# A nanobody against a bacterial MerR family regulator

The surface this nanobody covers on its target, a bacterial MerR family transcriptional regulator, spans short strands, loops and helices, and mixes aromatic side chains with acidic and basic ones. All structures and outcomes here are computed rather than measured, with each effect inferred by comparing predicted interfaces.

Target sequence: MKIGRLSELTGLSIDTLRYYEKIGLIDPPYRAGGQRLYDPDAVRWIDFLKALKATGMSLEDMKRYALMRARGNATAANRRVMLEKQHATVLARMAELQACAALLEHKIANYHEIEAAHERADRKRTVK

Starting nanobody: DVQLVESGGGVVQPGGSLRLSCVASGYTFDLDSYGWYRQAPGKEREKVAHIDRDDEKIYADSAKGRFTISRDESKNTVYLQMNSLRPEDTAAYYCRAGDYRDFDLYWGQGTLVTVSS

Here is the predicted structure of the unmutated complex.
């Protein structure tokens, strides 16, 4: 597929895709008639890279993962260890956000009580 | 695990033909795409041809019109038919398979092709 179609399917800009090629995150495309042609497998790989980035993985670690993947199954254990570390990081962030959500729920409920009390006071004044 | 074994390499005169085979064994259930790569001495490994699970094919400019990738799903085998061989086609040829579920890559150990006049 051409780079424009890859951009549409992955949601990444053409400039980002070229940068990923330059730094080794994705394989160089085939050249045909002066155009870049990517194989369909690139979409699934790029979607995984987007997920890794969303977990907060550094660009440097993403490059290391991509390099190991390109070498094949011999690096499978090293790649697994890297993902296990990142997974633990994600779980820790989820626990933090869950605690933050609980705090927000409490604050929101308290504001509802304040608003209700204020509304009752206003009704009392209005009835007179 | 997945193993890929290439065969069919050898020495051939310019203008000749060779057919490379790549047999996949082991946990091949999730393999859905294959590619041929080559590496000449002192050069980086380069893409030659690719076939996806819908049998759509892509060729490098250096291979287009001379090489044909194909596969036989019943035998878990991928072929590269190389015609009109030139000295610059001399390289170690590697088969690569892609995994459908997790996009992991598997490489064969290579088969040597020498085109000598």
């Amino acid at each position: 597929m051409k780079i424009g179609r890859l951009s549409e399917l992955t949601g990444l800009s053409i400039d980002t895709l070229r940068y990923y090629e330059k730094i080794g995150l994705i394989d160089p495309p085939y050249r045909a008639g002066g155009q870049r042609l990517y194989d369909p497998d690139a979409v699934r790989w790029i979607d995984f890279l987007k997920a890794l980035k969303a977990t907060g993985m550094s660009l440097e670690d993403m490059k290391r993962y991509a390099l190991m993947r390109a070498r094949g199954n011999a690096t499978a254990a090293n790649r697994r260890v890297m993902l296990e570390k990142q997974h633990a990081t994600v779980l820790a962030r989820m626990a933090e956000l869950q605690a933050c959500a609980a705090l927000l729920e409490h604050k929101i409920a308290n504001y509802h009580e304040i608003e209700a009390a204020h509304e009752r006071a206003d009704r009392k004044r209005t009835v007179k | 695990d997945v193993q890929l074994v290439e065969s069919g390499g050898g020495v051939v005169q310019p203008g000749g033909s060779l057919r490379l085979s790549c047999v996949a064994s082991g946990y091949t259930f999730d393999l859905d795409s294959y590619g041929w790569y080559r590496q000449a001495p002192g050069k980086e490994r380069e893409k030659v041809a690719h076939i996806d699970r819908d049998d759509e094919k892509i060729y490098a400019d250096s291979a287009k019109g001379r090489f044909t990738i194909s596969r036989d799903e019943s035998k878990n085998t991928v072929y590269l038919q190389m015609n009109s061989l030139r000295p610059e086609d001399t390289a170690a040829y590697y088969c690569r398979a892609g995994d459908y579920r997790d996009f992991d890559l598997y490489w064969g150990q290579g088969t040597l092709v020498t085109v000598s006049s």

Numbering runs sequentially along each chain and follows no antibody scheme. Each round makes substitutions in the reference, meaning the best design so far. Residues belong to the binder unless marked as the target's.

## Round 1

Asp32 in CDR1 forms a salt bridge with target Arg44 but lies near the like charge of target Asp41. Asp52 in CDR2 rests against target Pro40. Does D32N/D52F leave predicted binding unchanged?

Prediction: No, it goes down, and the starting design remains the reference. The variant has no reliable modelled pose, so contacts cannot explain the decline.

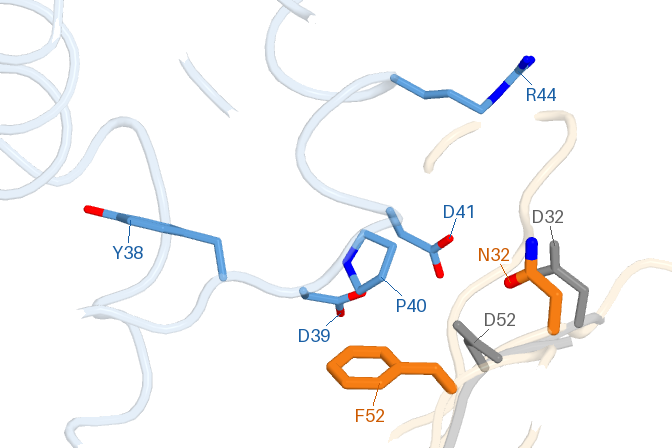
D32N/D52F near target Asp39, Pro40, Asp41 and Arg44, with old side chains in gray, new ones in orange and target residues in blue. Only one of the repeated predictions is pictured each time, with dashes for its possible hydrogen bonds; the discussion ignores those that don't recur across predictions.

## Round 2

In CDR3, Asp99 grazes target Arg44, while Phe103 lies against target Arg44, Trp45 and Phe48 and makes a backbone hydrogen bond to target Arg69. Which is predicted to bind more strongly, D99P/F103I or the reference?

Prediction: The variant appears stronger and becomes the reference. Ile103 keeps those contacts and also packs against target Arg69, and Pro99 gains a backbone hydrogen bond to target Arg44. Isoleucine may fit the aromatic patch better, or proline may stiffen the loop; their contributions cannot be separated.

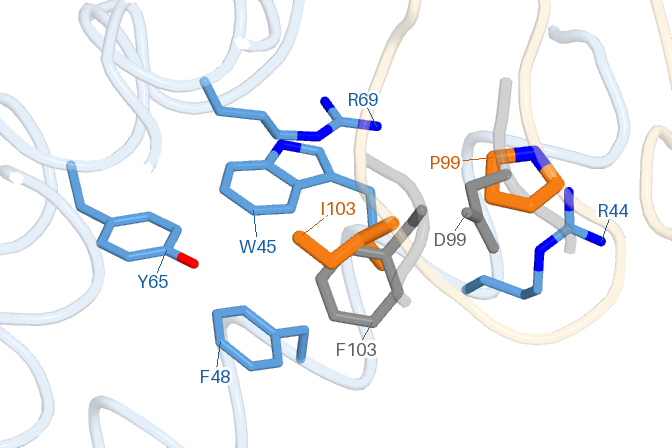
D99P/F103I with target Arg44, Trp45, Phe48 and Arg69.

## Round 3

In CDR3, Gly98 has no lasting target contact, Asp102 brushes target Arg44, and Leu105 leans on target Arg69. Is G98I/D102S/L105I tolerated without loss of predicted affinity?

Prediction: Yes, it even improves, and all three substitutions carry forward. Ile98 packs against target Asp41, Ser102 stays peripheral, and Ile105 holds target Arg69 while bonding backbone to backbone with target Asn73. Arg96 switches its salt bridge from target Asp27 to Asp39. The added packing may outweigh the loss of backbone bonds from Pro99 and Tyr100 to target Arg44.

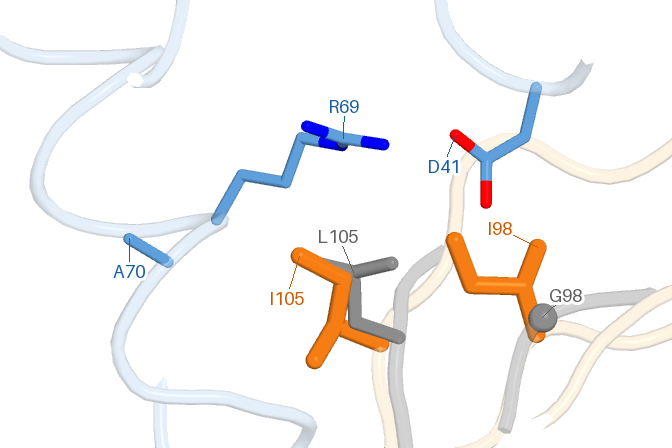
G98I and L105I with target Asp41, Arg69 and Ala70.

## Round 4

In CDR2, Asp52 now only skims target Pro40, and Ile58 covers target Tyr30, Leu37 and Asp39. Ile103 occupies the aromatic patch. If we introduce D52L/I58H/I103E, should we expect improvement?

Prediction: No, expect a large decline; the reference stays. Leu52 settles against target Pro40, but His58 keeps only a faint touch on target Tyr30, and Glu103 stops packing against target Arg44. Weakening two hydrophobic contacts, and placing a charge against aromatic rings, probably costs more than leucine adds.

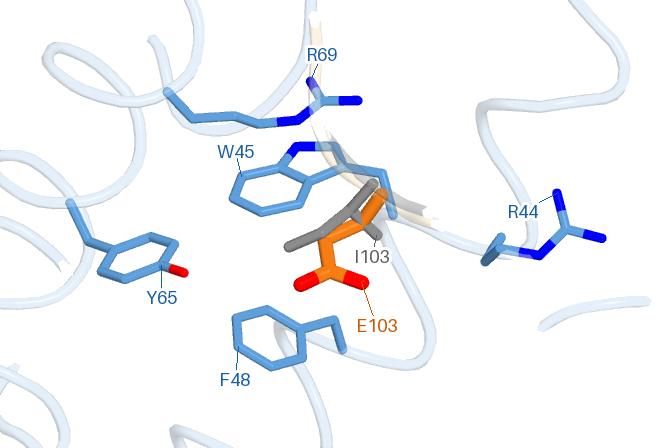
I103E with target Arg44, Trp45, Phe48 and Arg69.

## Round 5

Asp52 and CDR3's Arg101 lightly touch target Pro40 and Arg44, respectively. Ile105 contacts target Arg69 and Asn73. True or false: D52S/R101K/I105F strengthens predicted binding.

Prediction: False; it gets weaker, and the reference stands. Ser52 and Lys101 remain marginal. Phe105 packs against target Arg69 and Ala70 but loses the backbone bond to target Asn73, suggesting that the larger ring displaces the loop.

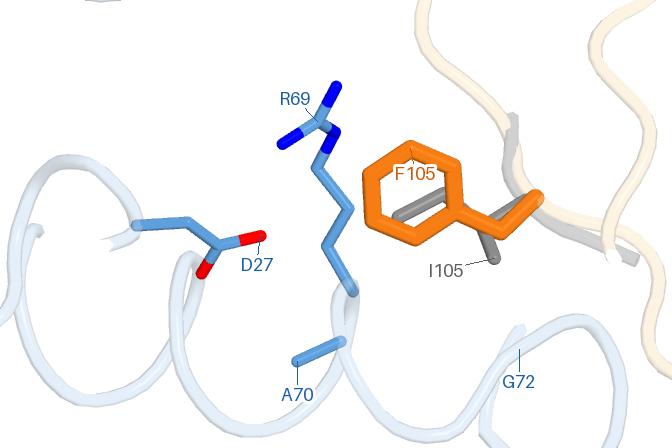
I105F with target Asp27, Arg69, Ala70 and Gly72.

## Round 6

Neither Asp30 in CDR1 nor Tyr100 in CDR3 holds a persistent target contact in this reference. Does D30S/Y100H leave predicted binding unchanged?

Prediction: Yes, essentially unchanged, so the reference is kept. Neither new residue engages the target, which probably explains the indifference.

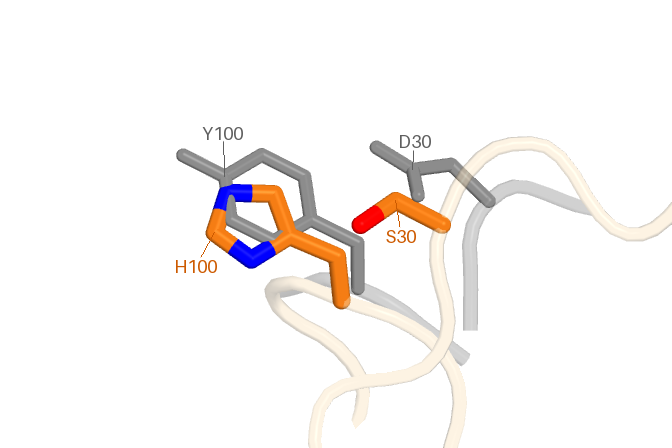
D30S/Y100H, with no target residue close enough to be drawn.

## Round 7

Ile105 meets target Arg69 and the backbone of target Asn73, while its CDR3 neighbor Tyr106 lies against that same asparagine. How does I105N/Y106S rank against the reference?

Prediction: The reference is expected to bind far more strongly and stays. Asn105 still contacts target Arg69, but both positions let go of target Asn73. In CDR1, Asp32 and Ser33 also lose their bonds to the target. These smaller polar side chains may leave the end of CDR3 poorly supported, shifting the whole binder.

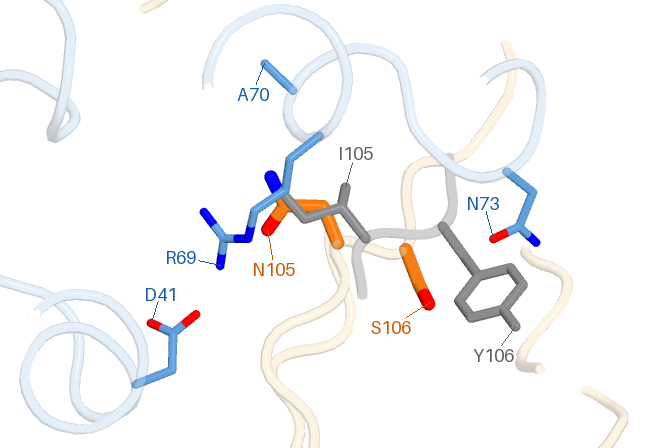
I105N/Y106S with target Arg69, Ala70 and Asn73.

## Round 8

Ser33 hydrogen-bonds to target Asp41, and Ile103 packs against target Arg44, Trp45 and Phe48. Is S33T/I103T tolerated without loss of predicted affinity?

Prediction: No, affinity is lost, and neither substitution is kept. Thr33 loses the hydrogen bond despite retaining a hydroxyl, and Thr103 no longer reaches target Phe48. Threonine may be too bulky at the first site and too polar at the second.

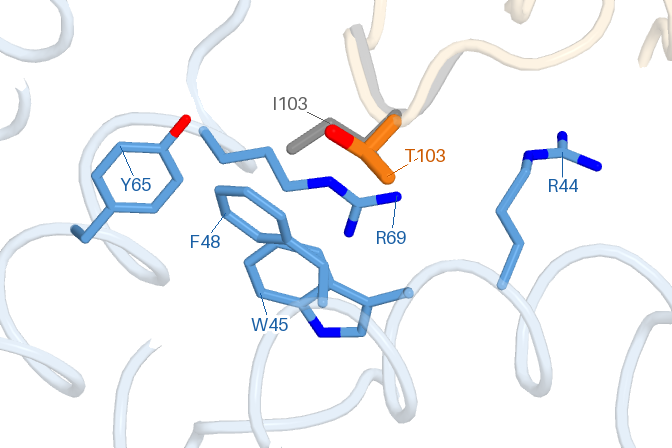
I103T with target Arg44, Trp45, Phe48 and Arg69.

## Round 9

Ile103 sits on the aromatic patch, and Tyr106 rests on target Asn73. Should we expect I103K/Y106M to improve the binder?

Prediction: No, expect a steep decline, leaving the reference in place. Met106 preserves its contact, but Lys103 loses target Trp45 and Phe48 while staying against target Arg44. Trading hydrophobic packing for a positive charge beside an arginine is the likelier cause.

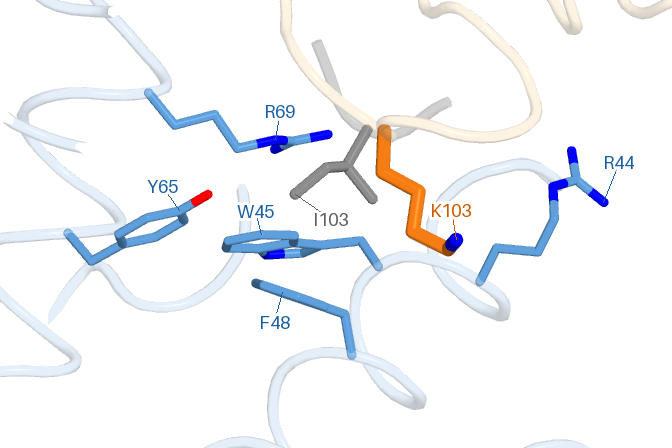
I103K with target Arg44, Trp45, Phe48 and Arg69.

## Round 10

Asp32 forms its salt bridge with target Arg44, which Arg101 only grazes. True or false: D32L/R101D strengthens predicted binding.

Prediction: True, it improves, and this variant becomes the reference. Neither new residue makes a stable target contact, and Arg96 loses its salt bridge to target Asp39. However, Pro99 and Tyr100 regain backbone hydrogen bonds to target Arg44. Removing a nearby positive charge may let CDR3 settle around that arginine, though neither substitution is tested alone.

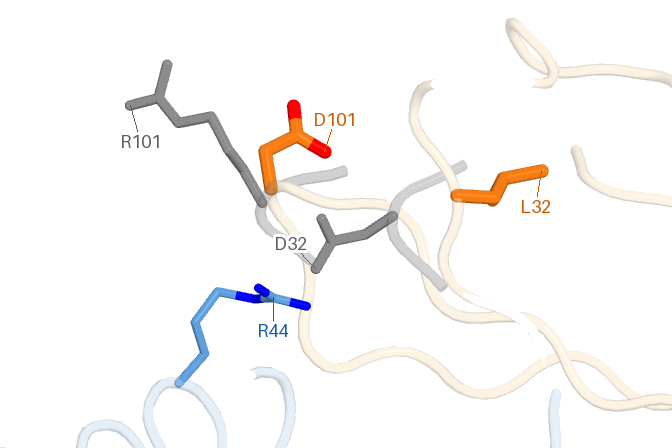
D32L/R101D with target Arg44.

## Round 11

Ser33 bonds to target Asp41, Tyr59 in CDR2 brushes target Tyr30 and Arg31, and Tyr106 contacts target Asn73. Does S33G/Y59I/Y106H leave predicted binding unchanged?

Prediction: No, it falls, and the reference holds. His106 adds a hydrogen bond to target Asn73, but Gly33 loses its contact and Ile59 only skims target Ala32. Ala49 and His50 also release target Tyr30. These losses plausibly outweigh the new bond.

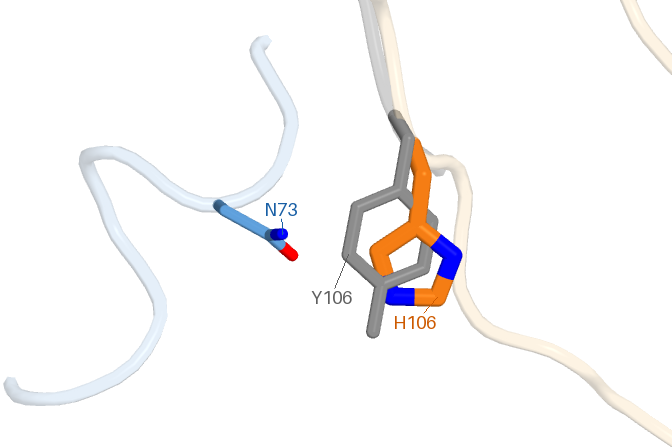
Y106H with target Asn73.

## Round 12

Tyr100 bonds through its backbone to target Arg44, and Ile105 packs against target Arg69. Which ranks higher, Y100F/I105S or the reference?

Prediction: The reference is modelled as far stronger and is retained. The variant yields no trustworthy pose from which to read contacts. Since position 100 accepts histidine in round 6, losing the hydrophobic side chain at 105 is the more plausible cause.

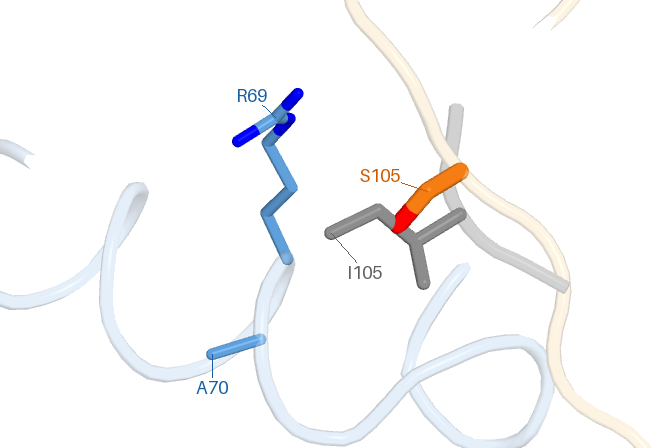
I105S with target Arg69 and Ala70.

## Round 13

Asp55 in CDR2 has no regular target partner, Tyr100 offers its backbone to target Arg44, and Ile103 covers the aromatic patch. Is D55G/Y100H/I103V tolerated without loss of predicted affinity?

Prediction: Yes, with affinity about unchanged; the reference stays. Gly55 remains uninvolved, His100 keeps the backbone bond, and Val103 preserves isoleucine's contacts. Valine is similar in shape to the threonine of round 8, which suggests that nonpolar character matters here more than length.

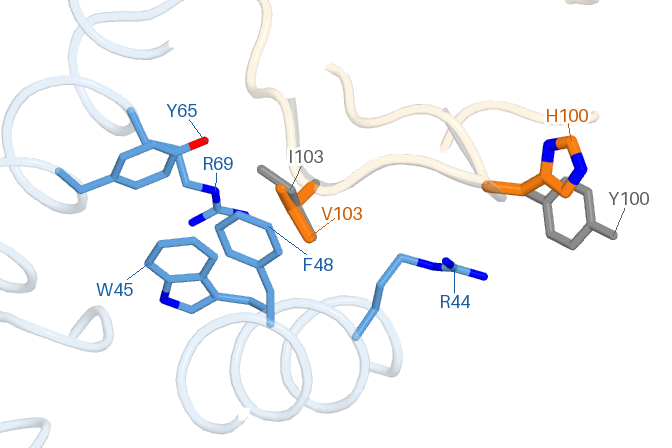
Y100H and I103V with target Arg44, Trp45, Phe48 and Arg69.

## Round 14

Ile58 lies across target Tyr30, Leu37 and Asp39, and the backbone of Pro99 bonds to target Arg44. If we introduce I58D/P99R, should we expect improvement?

Prediction: No, expect a large drop; the reference is unchanged. Asp58 hydrogen-bonds to target Tyr30, but loses target Leu37 and sits close to the negative target Asp39. Arg99 loses the backbone bond and merely brushes the positive target Arg44. Both substitutions bring like charges together, so repulsion may contribute at either site.

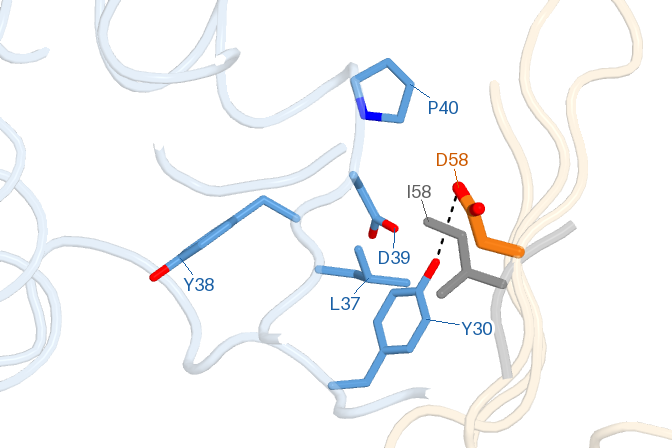
I58D with target Tyr30, Leu37 and Asp39.

## Round 15

Asp55 makes no steady target contact, while Tyr100 meets target Arg44 through its backbone. True or false: D55G/Y100H strengthens predicted binding.

Prediction: False; it is essentially unchanged, and the reference remains. Gly55 makes no contact and His100 keeps its bond. Pro99 and Ser102 lose theirs to target Arg44 without evident cost. This is round 13 without I103V, so the matching outcome suggests that valine and isoleucine are roughly interchangeable at 103.

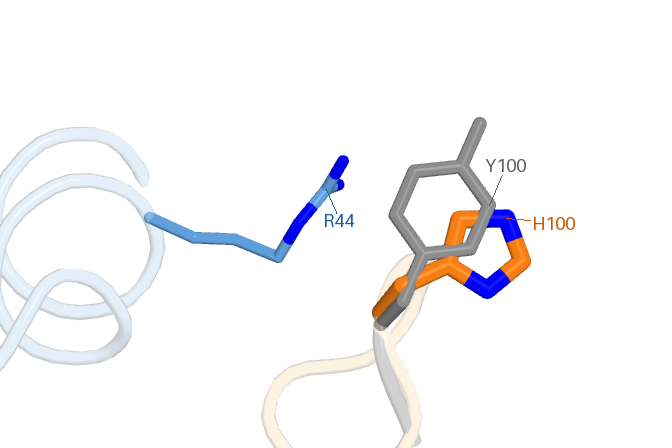
Y100H with target Arg44.

## Round 16

Ile58 packs against target Tyr30, Leu37 and Asp39. Ser102 now makes a backbone bond to target Arg44, and Tyr106 rests on target Asn73. Does I58K/S102T/Y106F leave predicted binding unchanged?

Prediction: No, it declines, and the reference is kept. Thr102 and Phe106 preserve their contacts. Lys58 still lies on target Tyr30 and Leu37, but leaves target Asp39 without forming a salt bridge. A flexible, charged chain may suit this surface less well than isoleucine.

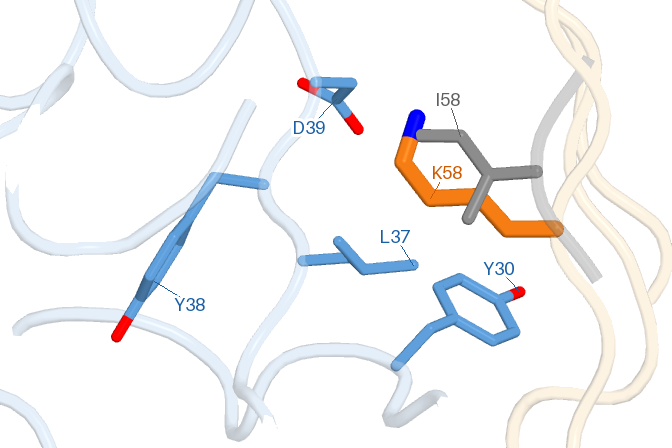
I58K with target Tyr30, Leu37 and Asp39.

## Round 17

Tyr59 lightly touches target Tyr30 and Arg31, while Ile103 spans target Arg44, Trp45 and Phe48. How does Y59L/I103S rank against the reference?

Prediction: The reference is expected to bind more strongly and stays. Leu59 remains marginal, and Ser103 packs only against target Trp45, though its backbone bond to target Arg69 survives. Serine is probably too small and polar to cover the patch.

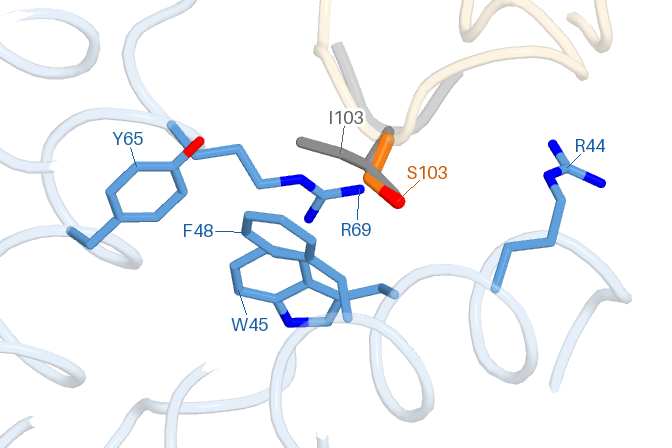
I103S with target Arg44, Trp45, Phe48 and Arg69.

## Round 18

Ser33 hydrogen-bonds to target Asp41, and Asp104 in CDR3 forms a salt bridge with target Arg79. Is S33I/D104N tolerated without loss of predicted affinity?

Prediction: No, affinity falls, and the reference stands. Ile33 has no hydroxyl to offer target Asp41, and Asn104 reduces the salt bridge to a neutral hydrogen bond. Either loss could account for the decline.

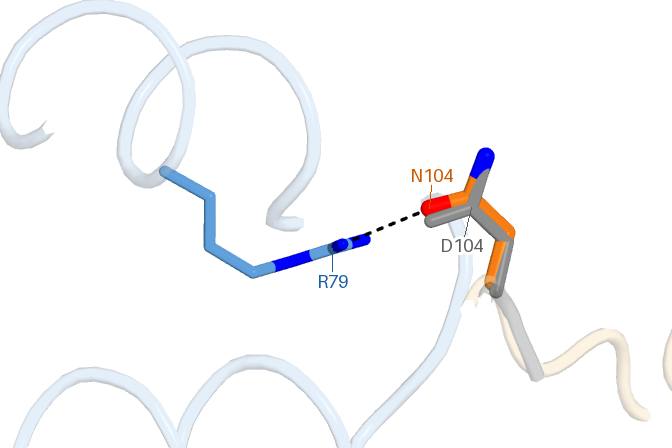
D104N with target Arg79.

## The resulting design

The best design is the round 10 variant, carrying D32L/G98I/D99P/R101D/D102S/F103I/L105I. It is predicted to bind far better than the start, although its modelled interface is only moderately confident.

Final nanobody: DVQLVESGGGVVQPGGSLRLSCVASGYTFDLLSYGWYRQAPGKEREKVAHIDRDDEKIYADSAKGRFTISRDESKNTVYLQMNSLRPEDTAAYYCRAIPYDSIDIYWGQGTLVTVSS

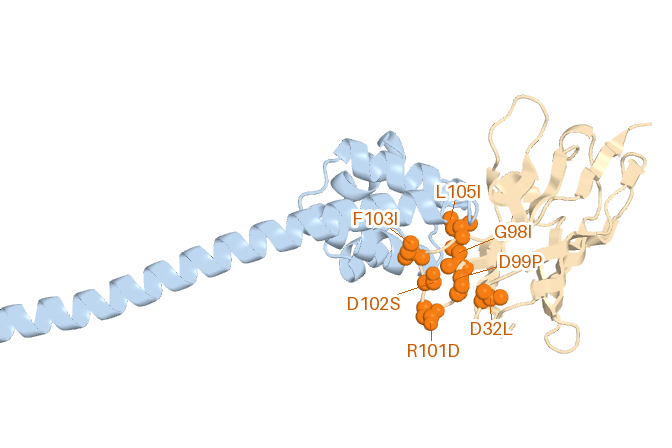
The final complex, with the target in pale blue, the binder in pale orange and side chains that differ from the start as orange spheres.

## What does this target want from a binder?

The predictions favor branched hydrophobic side chains at the main packing sites: isoleucine or valine at 103 against target Arg44, Trp45 and Phe48, isoleucine at 105 against target Arg69, and isoleucine at 58 across target Tyr30, Leu37 and Asp39. Ile98 and Tyr106 extend the packing to target Asp41 and Asn73.

Among polar contacts, they favor Ser33 for target Asp41 and Asp104 for target Arg79. Target Arg44 is held largely by the CDR3 backbone, and the salt bridge from position 32 appears dispensable. Positions 30, 55 and 100 accept the changes in rounds 6, 13 and 15.

The predictions argue against polar or charged residues at 58, 103 and 105, a bulky ring at 105, and like charges facing target Asp39 or Arg44. Because every round combines substitutions, these preferences are inferences, best supported where a pattern recurs, as at position 103.